Researcher: The target is a Dabb family protein from Bacteroidota.

Target sequence: MVIFNLPYQEGSVEARTFLEDGTRILTAIPVVRNFQAFKQVSKKNDFQYGFSMVFANQDDYDIYNQHPDHVAFVQERWLKEVTDFLEIDLNRHH

Starting binder: SQARLLERFFERIADRMSEEERRIAEELAEEAEGDFEDLSTKTLERFQNLFESLINDRGIKDAMLMAFLKLVEELLAARRAAAAQ

Predicted starting complex, target first:
């Protein structure tokens, strides 16, 4: 999961387009499961948005993390438009 | 800004870097105040060397690392092309 900020007004076309493009590009990667885009509702931190996804195992995460479409999205969109982020990587607790 | 993103990236992978690599990363992050486009060619070359070492020597497989390296490589190539004109 990653939580992040954009430089656009909330509800703007630019913010919506970024979220939609990220969803389209990253969901197309076969190892990505249950991709969801979120808006922040808590006042306990200042991050505006979130992307969430699930992987079957570490090998699938590694495929995603090196996938050329993921790298291209980061280079062409993320690094240019995202102003701050935090990554949260979790395993299920049994 | 890209400097903020770089700072977050280095924080996320700090435990996978050597002490020397963390020291170099801190020095380079202090020189970055905004976007990589604004950095000196020498600073960009130092970033390239660090990113290549993290990939090749530490085996870090990370999309953000690869994207930063591609960005630096493109900026350096553009500067070399401009200097040749």
């Amino acid at each position: 999961m990653v939580i992040f900020n954009l430089p656009y007004q909330e509800g703007s076309v630019e913010a919506r387009t970024f979220l939609e493009d990220g969803t389209r590009i990253l969901t197309a990667i076969p190892v990505v499961r249950n991709f969801q885009a979120f808006k922040q509702v808590s006042k306990k931190n200042d991050f505006q948005y979130g992307f969430s996804m699930v992987f079957a195992n570490q090998d699938d995460y590694d495929i995603y993390n090196q996938h050329p479409d993921h790298v291209a999205f980061v280079q062409e969109r993320w690094l240019k438009e995202v102003t701050d982020f935090l990554e949260i990587d979790l395993n299920r607790h049994h | 800004s890209q400097a903020r993103l770089l700072e977050r990236f280095f924080e996320r992978i700090a435990d996978r870097m050597s002490e020397e690599e963390r020291r170099i990363a801190e020095e380079l992050a202090e020189e970055a105040e905004g976007d990589f486009e604004d950095l000196s060619t020498k600073t960009l070359e130092r970033f390239q060397n660090l990113f290549e070492s993290l990939i090749n020597d530490r085996g870090i497989k990370d999309a953000m690392l690869m994207a930063f390296l591609k960005l630096v490589e493109e900026l350096l190539a553009a500067r070399r092309a401009a200097a040749a004109q």

Modeller: Every structure and outcome here comes from computer prediction, and none from measurement.

Researcher: The first design is A67L/F68V, in the binder's fourth helix. Ala67 rests against the target's Val74 and Gln75, and Phe68 against its Leu79. What happens?

Modeller: Predicted binding is much weaker. Leu67 reaches the target's Val71 and Leu79 too, but Val68 has no lasting contact, and binder Ala63 loses a backbone hydrogen bond to target Asn65. The larger leucine may push the helix out of place, though losing the ring could also matter.

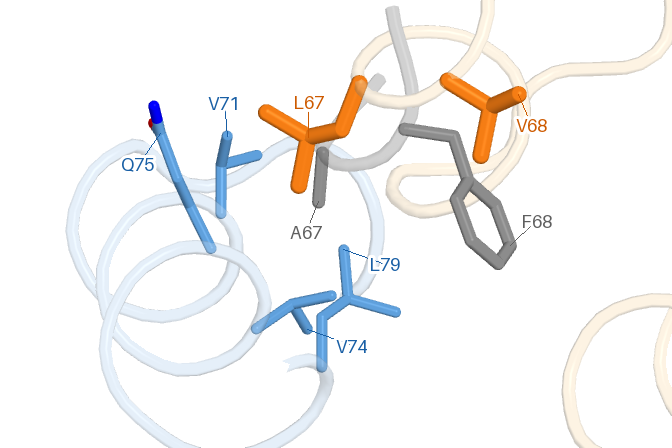
A67L/F68V beside target Val71, Val74, Gln75 and Leu79, with old side chains gray, new ones orange and target residues blue. Here and below, any dashes link polar atoms that lie close in one sampled model; the text counts only contacts that most of the models share.

Researcher: What about R12Q/A84I? Arg12, in the first helix, forms a salt bridge with target Glu87. Ala84, in the fourth, makes no regular contact.

Modeller: Predicted affinity holds level. Gln12 touches target Leu86 and hydrogen-bonds to the backbone of Glu87, perhaps making up for the salt bridge. Ile84 stays clear of the interface.

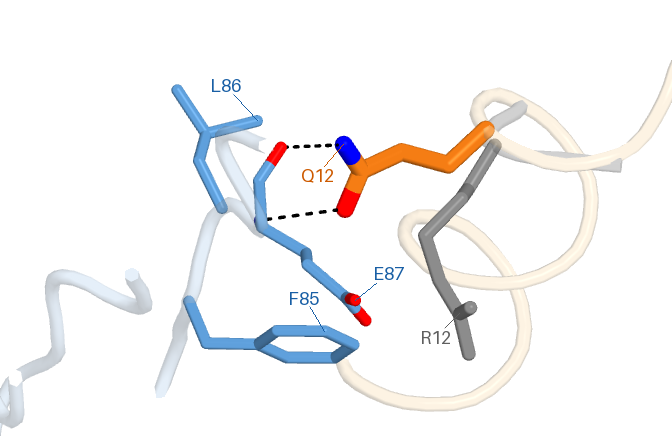
R12Q with target Phe85, Leu86 and Glu87.

Researcher: And R8F/A67F? Arg8 pairs with target Asp84, hydrogen-bonds to the Phe85 backbone and touches Phe85 and Leu86. Ala67 sits by target Val74 and Gln75.

Modeller: This is expected to reduce affinity sharply, and no reliable bound arrangement emerges. Phenylalanine cannot make arginine's polar bonds and may be too bulky at 67. Either could be responsible.

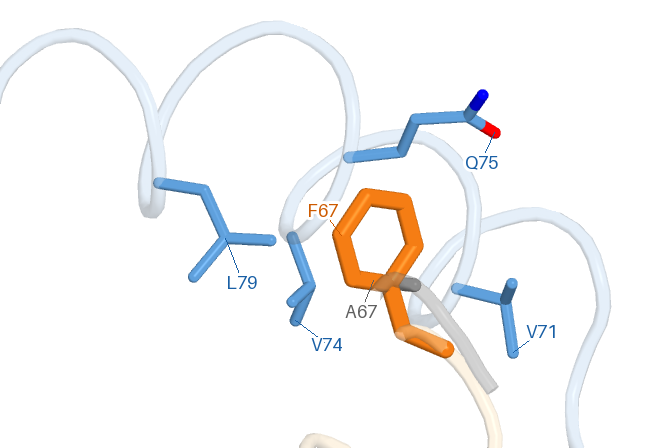
A67F with target Val71, Val74, Gln75 and Leu79.

Researcher: In L5I/A63L, Leu5 lies against target Trp78, Leu79 and Val82 through Phe85. Ala63, early in the fourth helix, touches target His70 and Val71 while its backbone bonds to Asn65.

Modeller: The pair is predicted to impair binding severely, leaving the binder's placement uncertain. Leucine may crowd the close backbone approach at 63, but this design cannot separate that from isoleucine's effect.

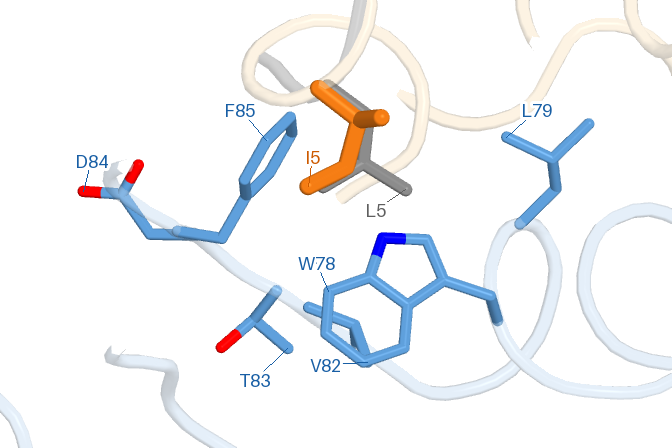
L5I with target Trp78, Leu79 and Val82 through Phe85.

Researcher: How does R12N/E74I fare? It replaces Arg12, the partner of target Glu87, and binder Glu74, which hydrogen-bonds to target Gln75.

Modeller: Predicted binding is about the same. Asn12 only grazes target Phe85 and Glu87, and Ile74 grazes Gln75, so both polar links seem dispensable.

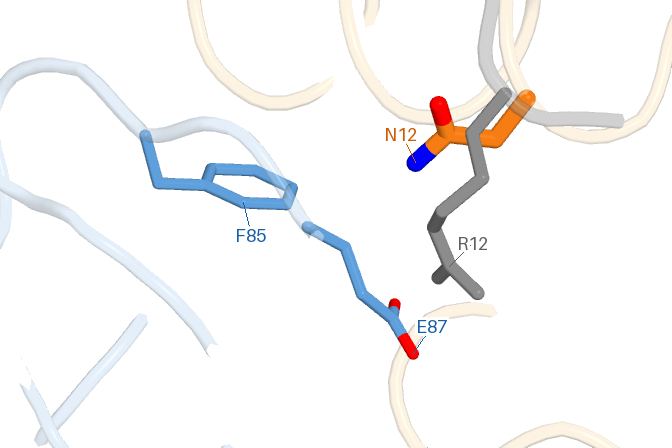
R12N with target Phe85 and Glu87.

Researcher: What of D62S/A63P? Binder Asp62, in the loop before the fourth helix, brushes target Asn65, where Ala63 makes its backbone bonds.

Modeller: It is expected to reduce affinity. Ser62 still brushes Asn65, and Pro63 touches Asn65 and His70, but the backbone bonds from 63 vanish. Proline has no amide hydrogen to donate, making it the likelier cause.

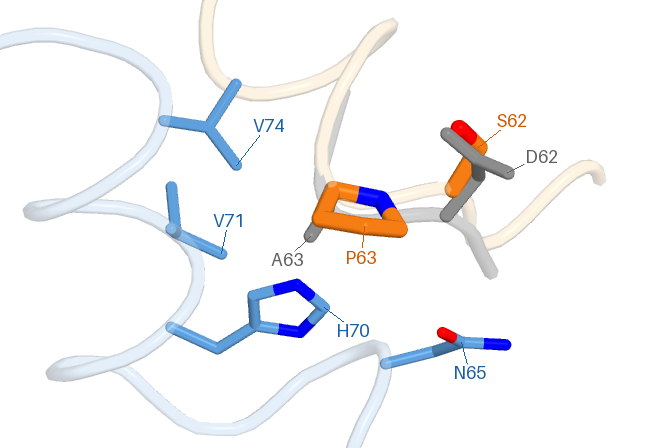
D62S/A63P with target Asn65, His70, Val71 and Val74.

Researcher: Take F9S/A67H. Phe9, in the first helix, has slight contact with target Phe85, and Ala67 faces target Val74 and Gln75.

Modeller: Predicted binding is far weaker, with no dependable docking. Three larger residues at 67 have now accompanied large losses, which suggests limited room, although each came with another change. Serine might also loosen the binder's own core.

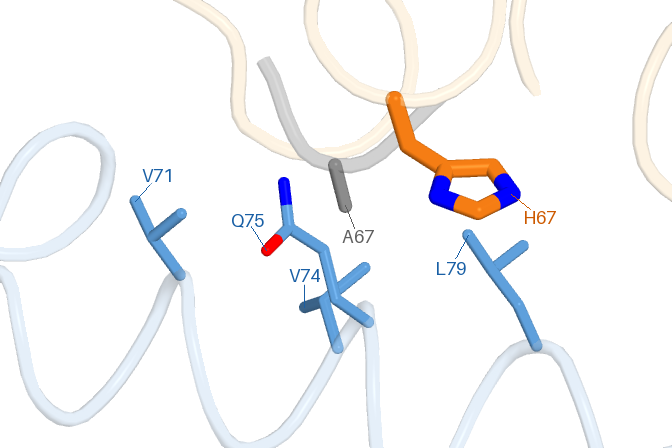
A67H with target Val71, Val74, Gln75 and Leu79.

Researcher: And F68Y/L71A? Phe68 leans on target Leu79, while binder Leu71 just reaches Gln75 and Leu79.

Modeller: Predicted affinity is essentially unchanged, so the start remains the working design. Tyr68 keeps a ring against Leu79, and Ala71 skims Gln75. The leucine apparently contributes little.

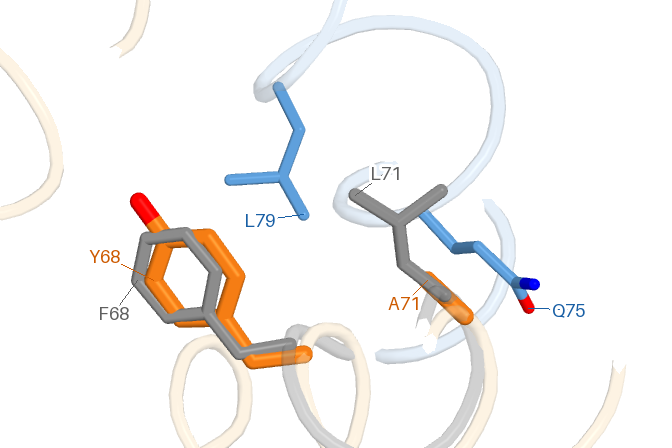
F68Y/L71A with target Gln75 and Leu79.

Researcher: What about F9L/R12Q, replacing Phe9 at the edge of target Phe85 and Arg12 opposite target Glu87?

Modeller: This is predicted to improve binding, and it becomes the working design. Leu9 has no persistent target contact, and Gln12 lies against Phe85. Binder Ser1 gains a backbone bond to target Thr83, and binder Met64 reaches Leu79. R12Q was neutral alongside A84I, so Leu9 or the combination may help the first helix settle.

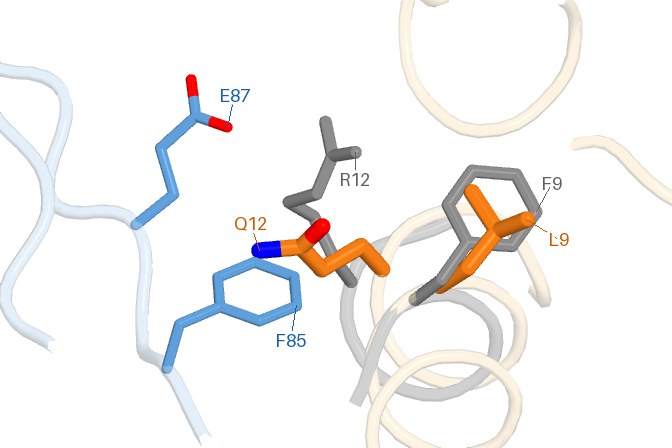
F9L/R12Q with target Phe85 and Glu87.

Researcher: On that background, how does M64R/E74K do? Met64, in the fourth helix, contacts target Val74, Trp78, Leu79 and Phe85. Binder Glu74 bonds to target Gln75.

Modeller: Predicted binding is weaker. Arg64 gains a salt bridge to target Glu87 but loses Trp78 and Leu79, and Lys74 lets go of the target. Since the Gln75 bond seemed dispensable earlier, a charge in this hydrophobic patch is the stronger suspect.

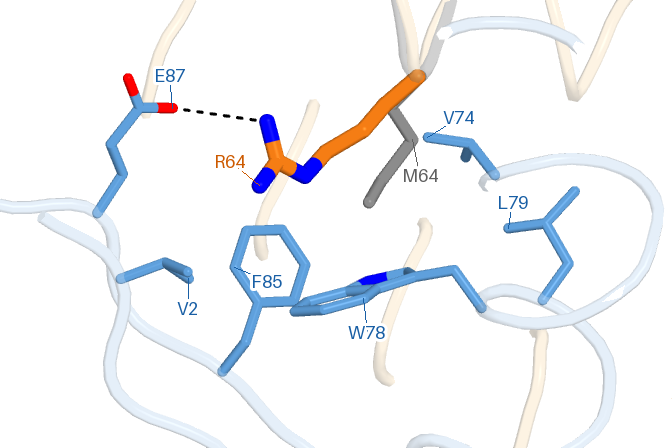
M64R with target Val2, Val74, Trp78, Leu79, Phe85 and Glu87.

Researcher: And L5I/L71Y? Leu5 now touches target Trp78, Leu79, Val82, Asp84 and Phe85, and binder Leu71 skirts Gln75 and Leu79.

Modeller: Predicted affinity hardly moves. Ile5 gives up Trp78 and Leu79, while Tyr71 finds target Lys80. Isoleucine is tolerated here, which points to A63L as the trouble in their earlier pairing.

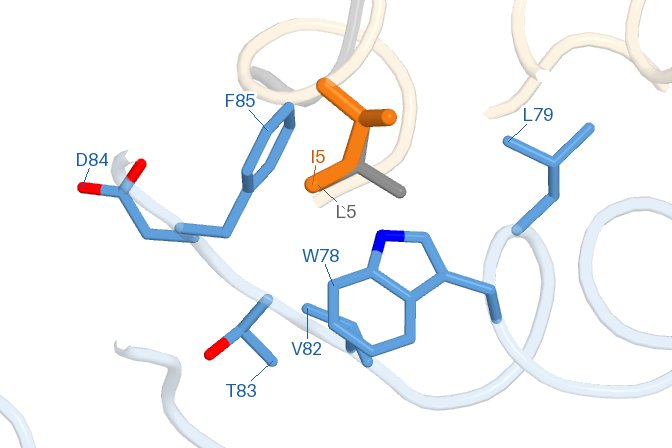
L5I with target Trp78, Leu79 and Val82 through Phe85.

Researcher: R4L/M64K replaces Arg4, salt-bridged from the first helix to target Asp84, and Met64 in the hydrophobic patch. What follows?

Modeller: The pair is predicted to impair binding. Leu4 touches Asp84 without the charge pairing, and binder Arg8 loses its bond to the Phe85 backbone. Like arginine, Lys64 trades target Trp78 and Leu79 for a bridge to Glu87, probably a poor exchange, though R4L may contribute.

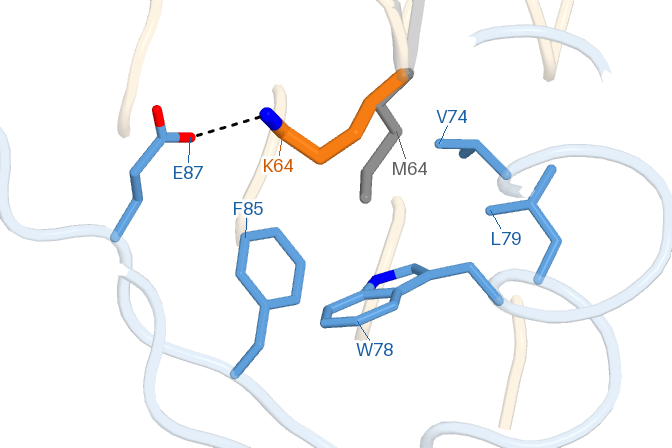
M64K with target Val74, Trp78, Leu79, Phe85 and Glu87.

Researcher: What about L5A/F68L? Leu5 spans the target from Trp78 to Phe85, and Phe68 covers its Leu79.

Modeller: Predicted binding is comparable. Ala5 retains only Phe85, and Leu68 keeps Leu79. New hydrogen bonds from binder Ser1 to target Val82 and binder Asp62 to target Asn65 may compensate, although binder Lys61 loses its bond to Asn65.

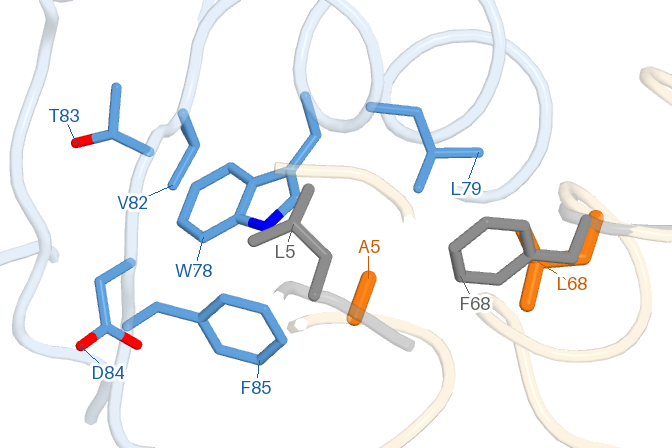
L5A/F68L with target Trp78, Leu79 and Val82 through Phe85.

Researcher: And R58L/M64H? Arg58, in the third helix, has no stable target contact, while Met64 meets target Val74, Trp78, Leu79 and Phe85.

Modeller: No real shift in affinity is expected. Leu58 stays off the target. His64 keeps Val74 and Phe85 and hydrogen-bonds to Trp78. Being mostly uncharged, histidine may suit this patch better than lysine or arginine.

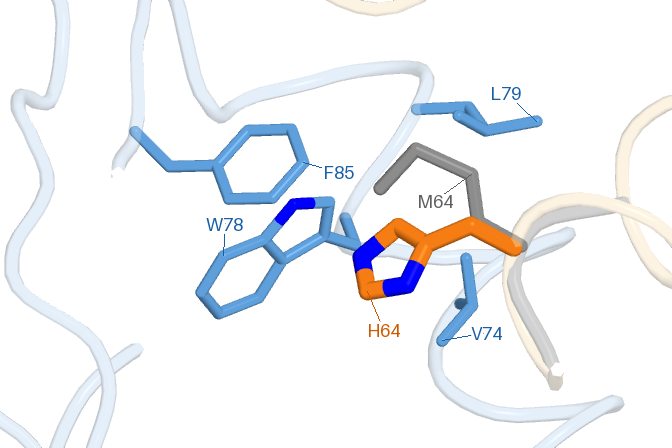
M64H with target Val74, Trp78, Leu79 and Phe85.

Researcher: How about Q2F/D62E? Gln2, at the start of the first helix, lightly touches target Leu79, as binder Asp62 does target Asn65.

Modeller: Predicted binding stays level. Phe2 settles on Leu79 and Glu62 hydrogen-bonds to Asn65, but binder Leu5 loses target Trp78 and Asp84, and Ser1 its backbone bond. The gains and losses may cancel.

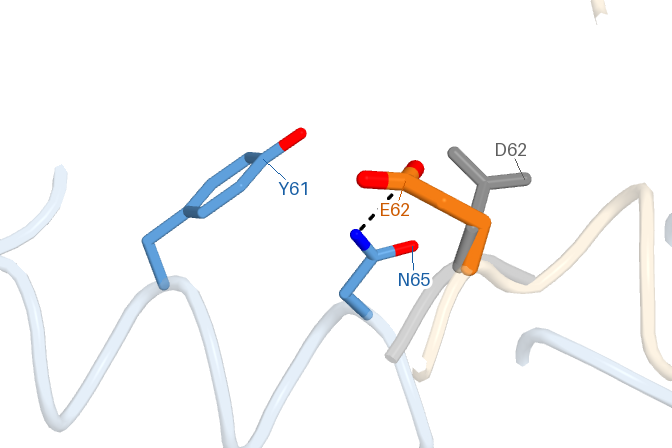
D62E with target Tyr61 and Asn65.

Researcher: What does L5N/A63V do? Leu5 occupies the patch around target Trp78 and Phe85, and Ala63 sits against target Asn65 and His70.

Modeller: It is expected to reduce affinity. Asn5 hydrogen-bonds to Trp78 and the Val82 backbone, while Val63 keeps its backbone bonds and adds target Val71 and Val74. These contacts don't explain the drop. Burying a polar amide may be costly, or valine may fit too tightly.

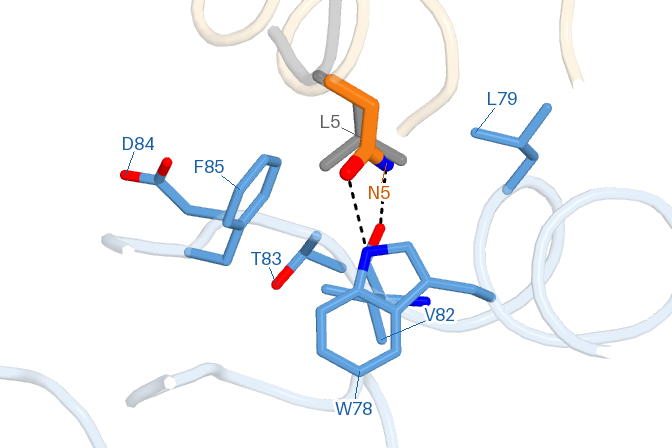
L5N with target Trp78, Leu79 and Val82 through Phe85.

Researcher: And Q2V/K61E? Gln2 brushes target Leu79. Lys61, in the binder's loop, lies against target Gln66 and bonds to Asn65 through its backbone.

Modeller: Predicted binding is weaker. Val2 still brushes Leu79 and Glu61 adds a hydrogen bond to Gln66, but binder Leu5 loses target Trp78 and Asp84. The cause is unclear, though the target's nearby Asp62 might repel glutamate.

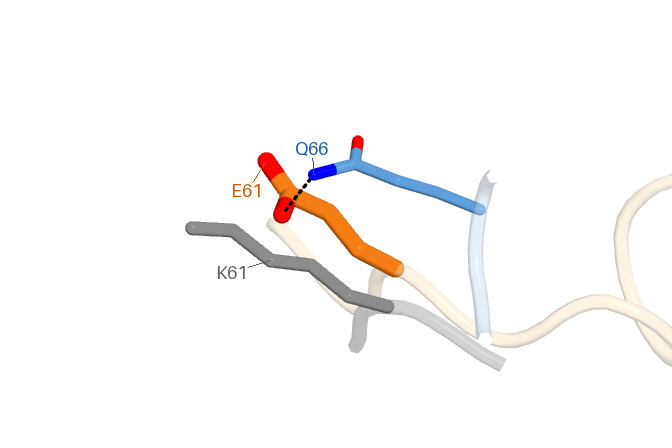
K61E with target Gln66.

Researcher: What about R4K/M66S? Arg4 pairs with target Asp84, and Met66, in the fourth helix, touches target Gln66 and Val71.

Modeller: Predicted affinity is little changed. Lys4 touches Asp84 without a salt bridge, and Ser66 keeps only Val71. Neither lost interaction appears essential.

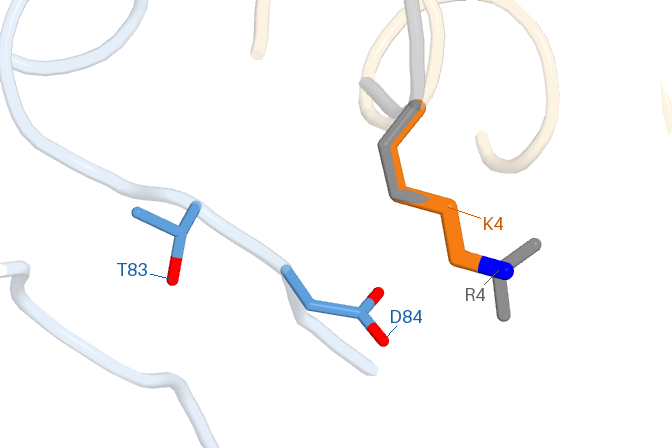
R4K with target Thr83 and Asp84.

Researcher: And D62N/K70G? Binder Asp62 grazes target Asn65, and Lys70, in the fourth helix, lies across target Val71 and Gln75.

Modeller: This is expected to enhance affinity, and it becomes the working design. Asn62 still only grazes Asn65, Gly70 bonds to Gln75 through its backbone, and binder Gln12 gains a hydrogen bond to target Glu87. Removing the lysine may let the helix sit closer, but the changes share the credit.

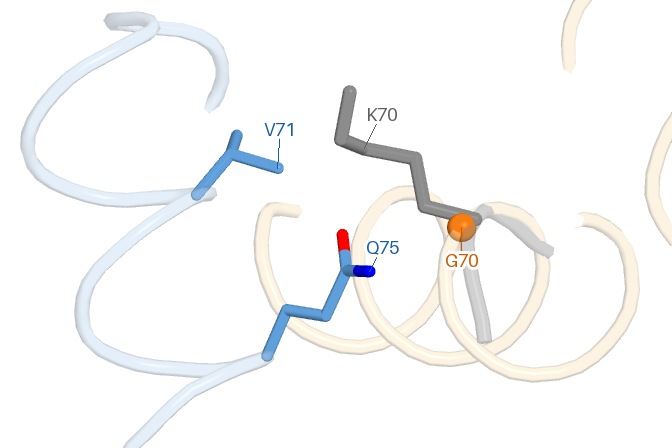
K70G with target Val71 and Gln75.

Researcher: Which design is best overall?

Modeller: The one carrying F9L/R12Q/D62N/K70G. Its predicted binding is far stronger than the start's, and its interface is modelled with confidence.

Final binder: SQARLLERLFEQIADRMSEEERRIAEELAEEAEGDFEDLSTKTLERFQNLFESLINDRGIKNAMLMAFLGLVEELLAARRAAAAQ

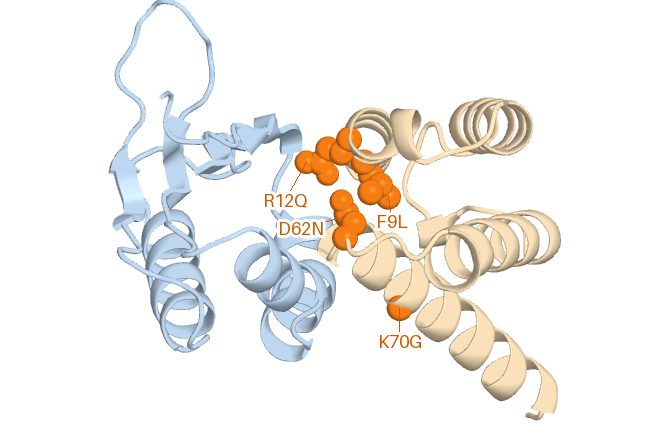
The whole final complex, with the target pale blue, the binder pale orange and side chains that differ from the start as orange spheres.

Researcher: What does this target want from a binder?

Modeller: The predictions favor two binder helices around the target's hydrophobic patch of Val74, Trp78, Leu79 and Phe85. In the first, Arg8 holds target Asp84 and the Phe85 backbone, while position 5 takes leucine, isoleucine or alanine. In the fourth, they favor alanine at 63, with its backbone free to bond to target Asn65, and alanine at 67. Position 64 suits methionine or histidine, and 68 a sizeable hydrophobic residue against target Leu79. Leu9 with Gln12, and Asn62 with Gly70, help as pairs.

They argue against larger residues at 63 or 67, proline at 63 and positive charge at 64, and less clearly against asparagine at 5 or glutamate at 61. All of these came in paired changes, so the individual effects are inferred.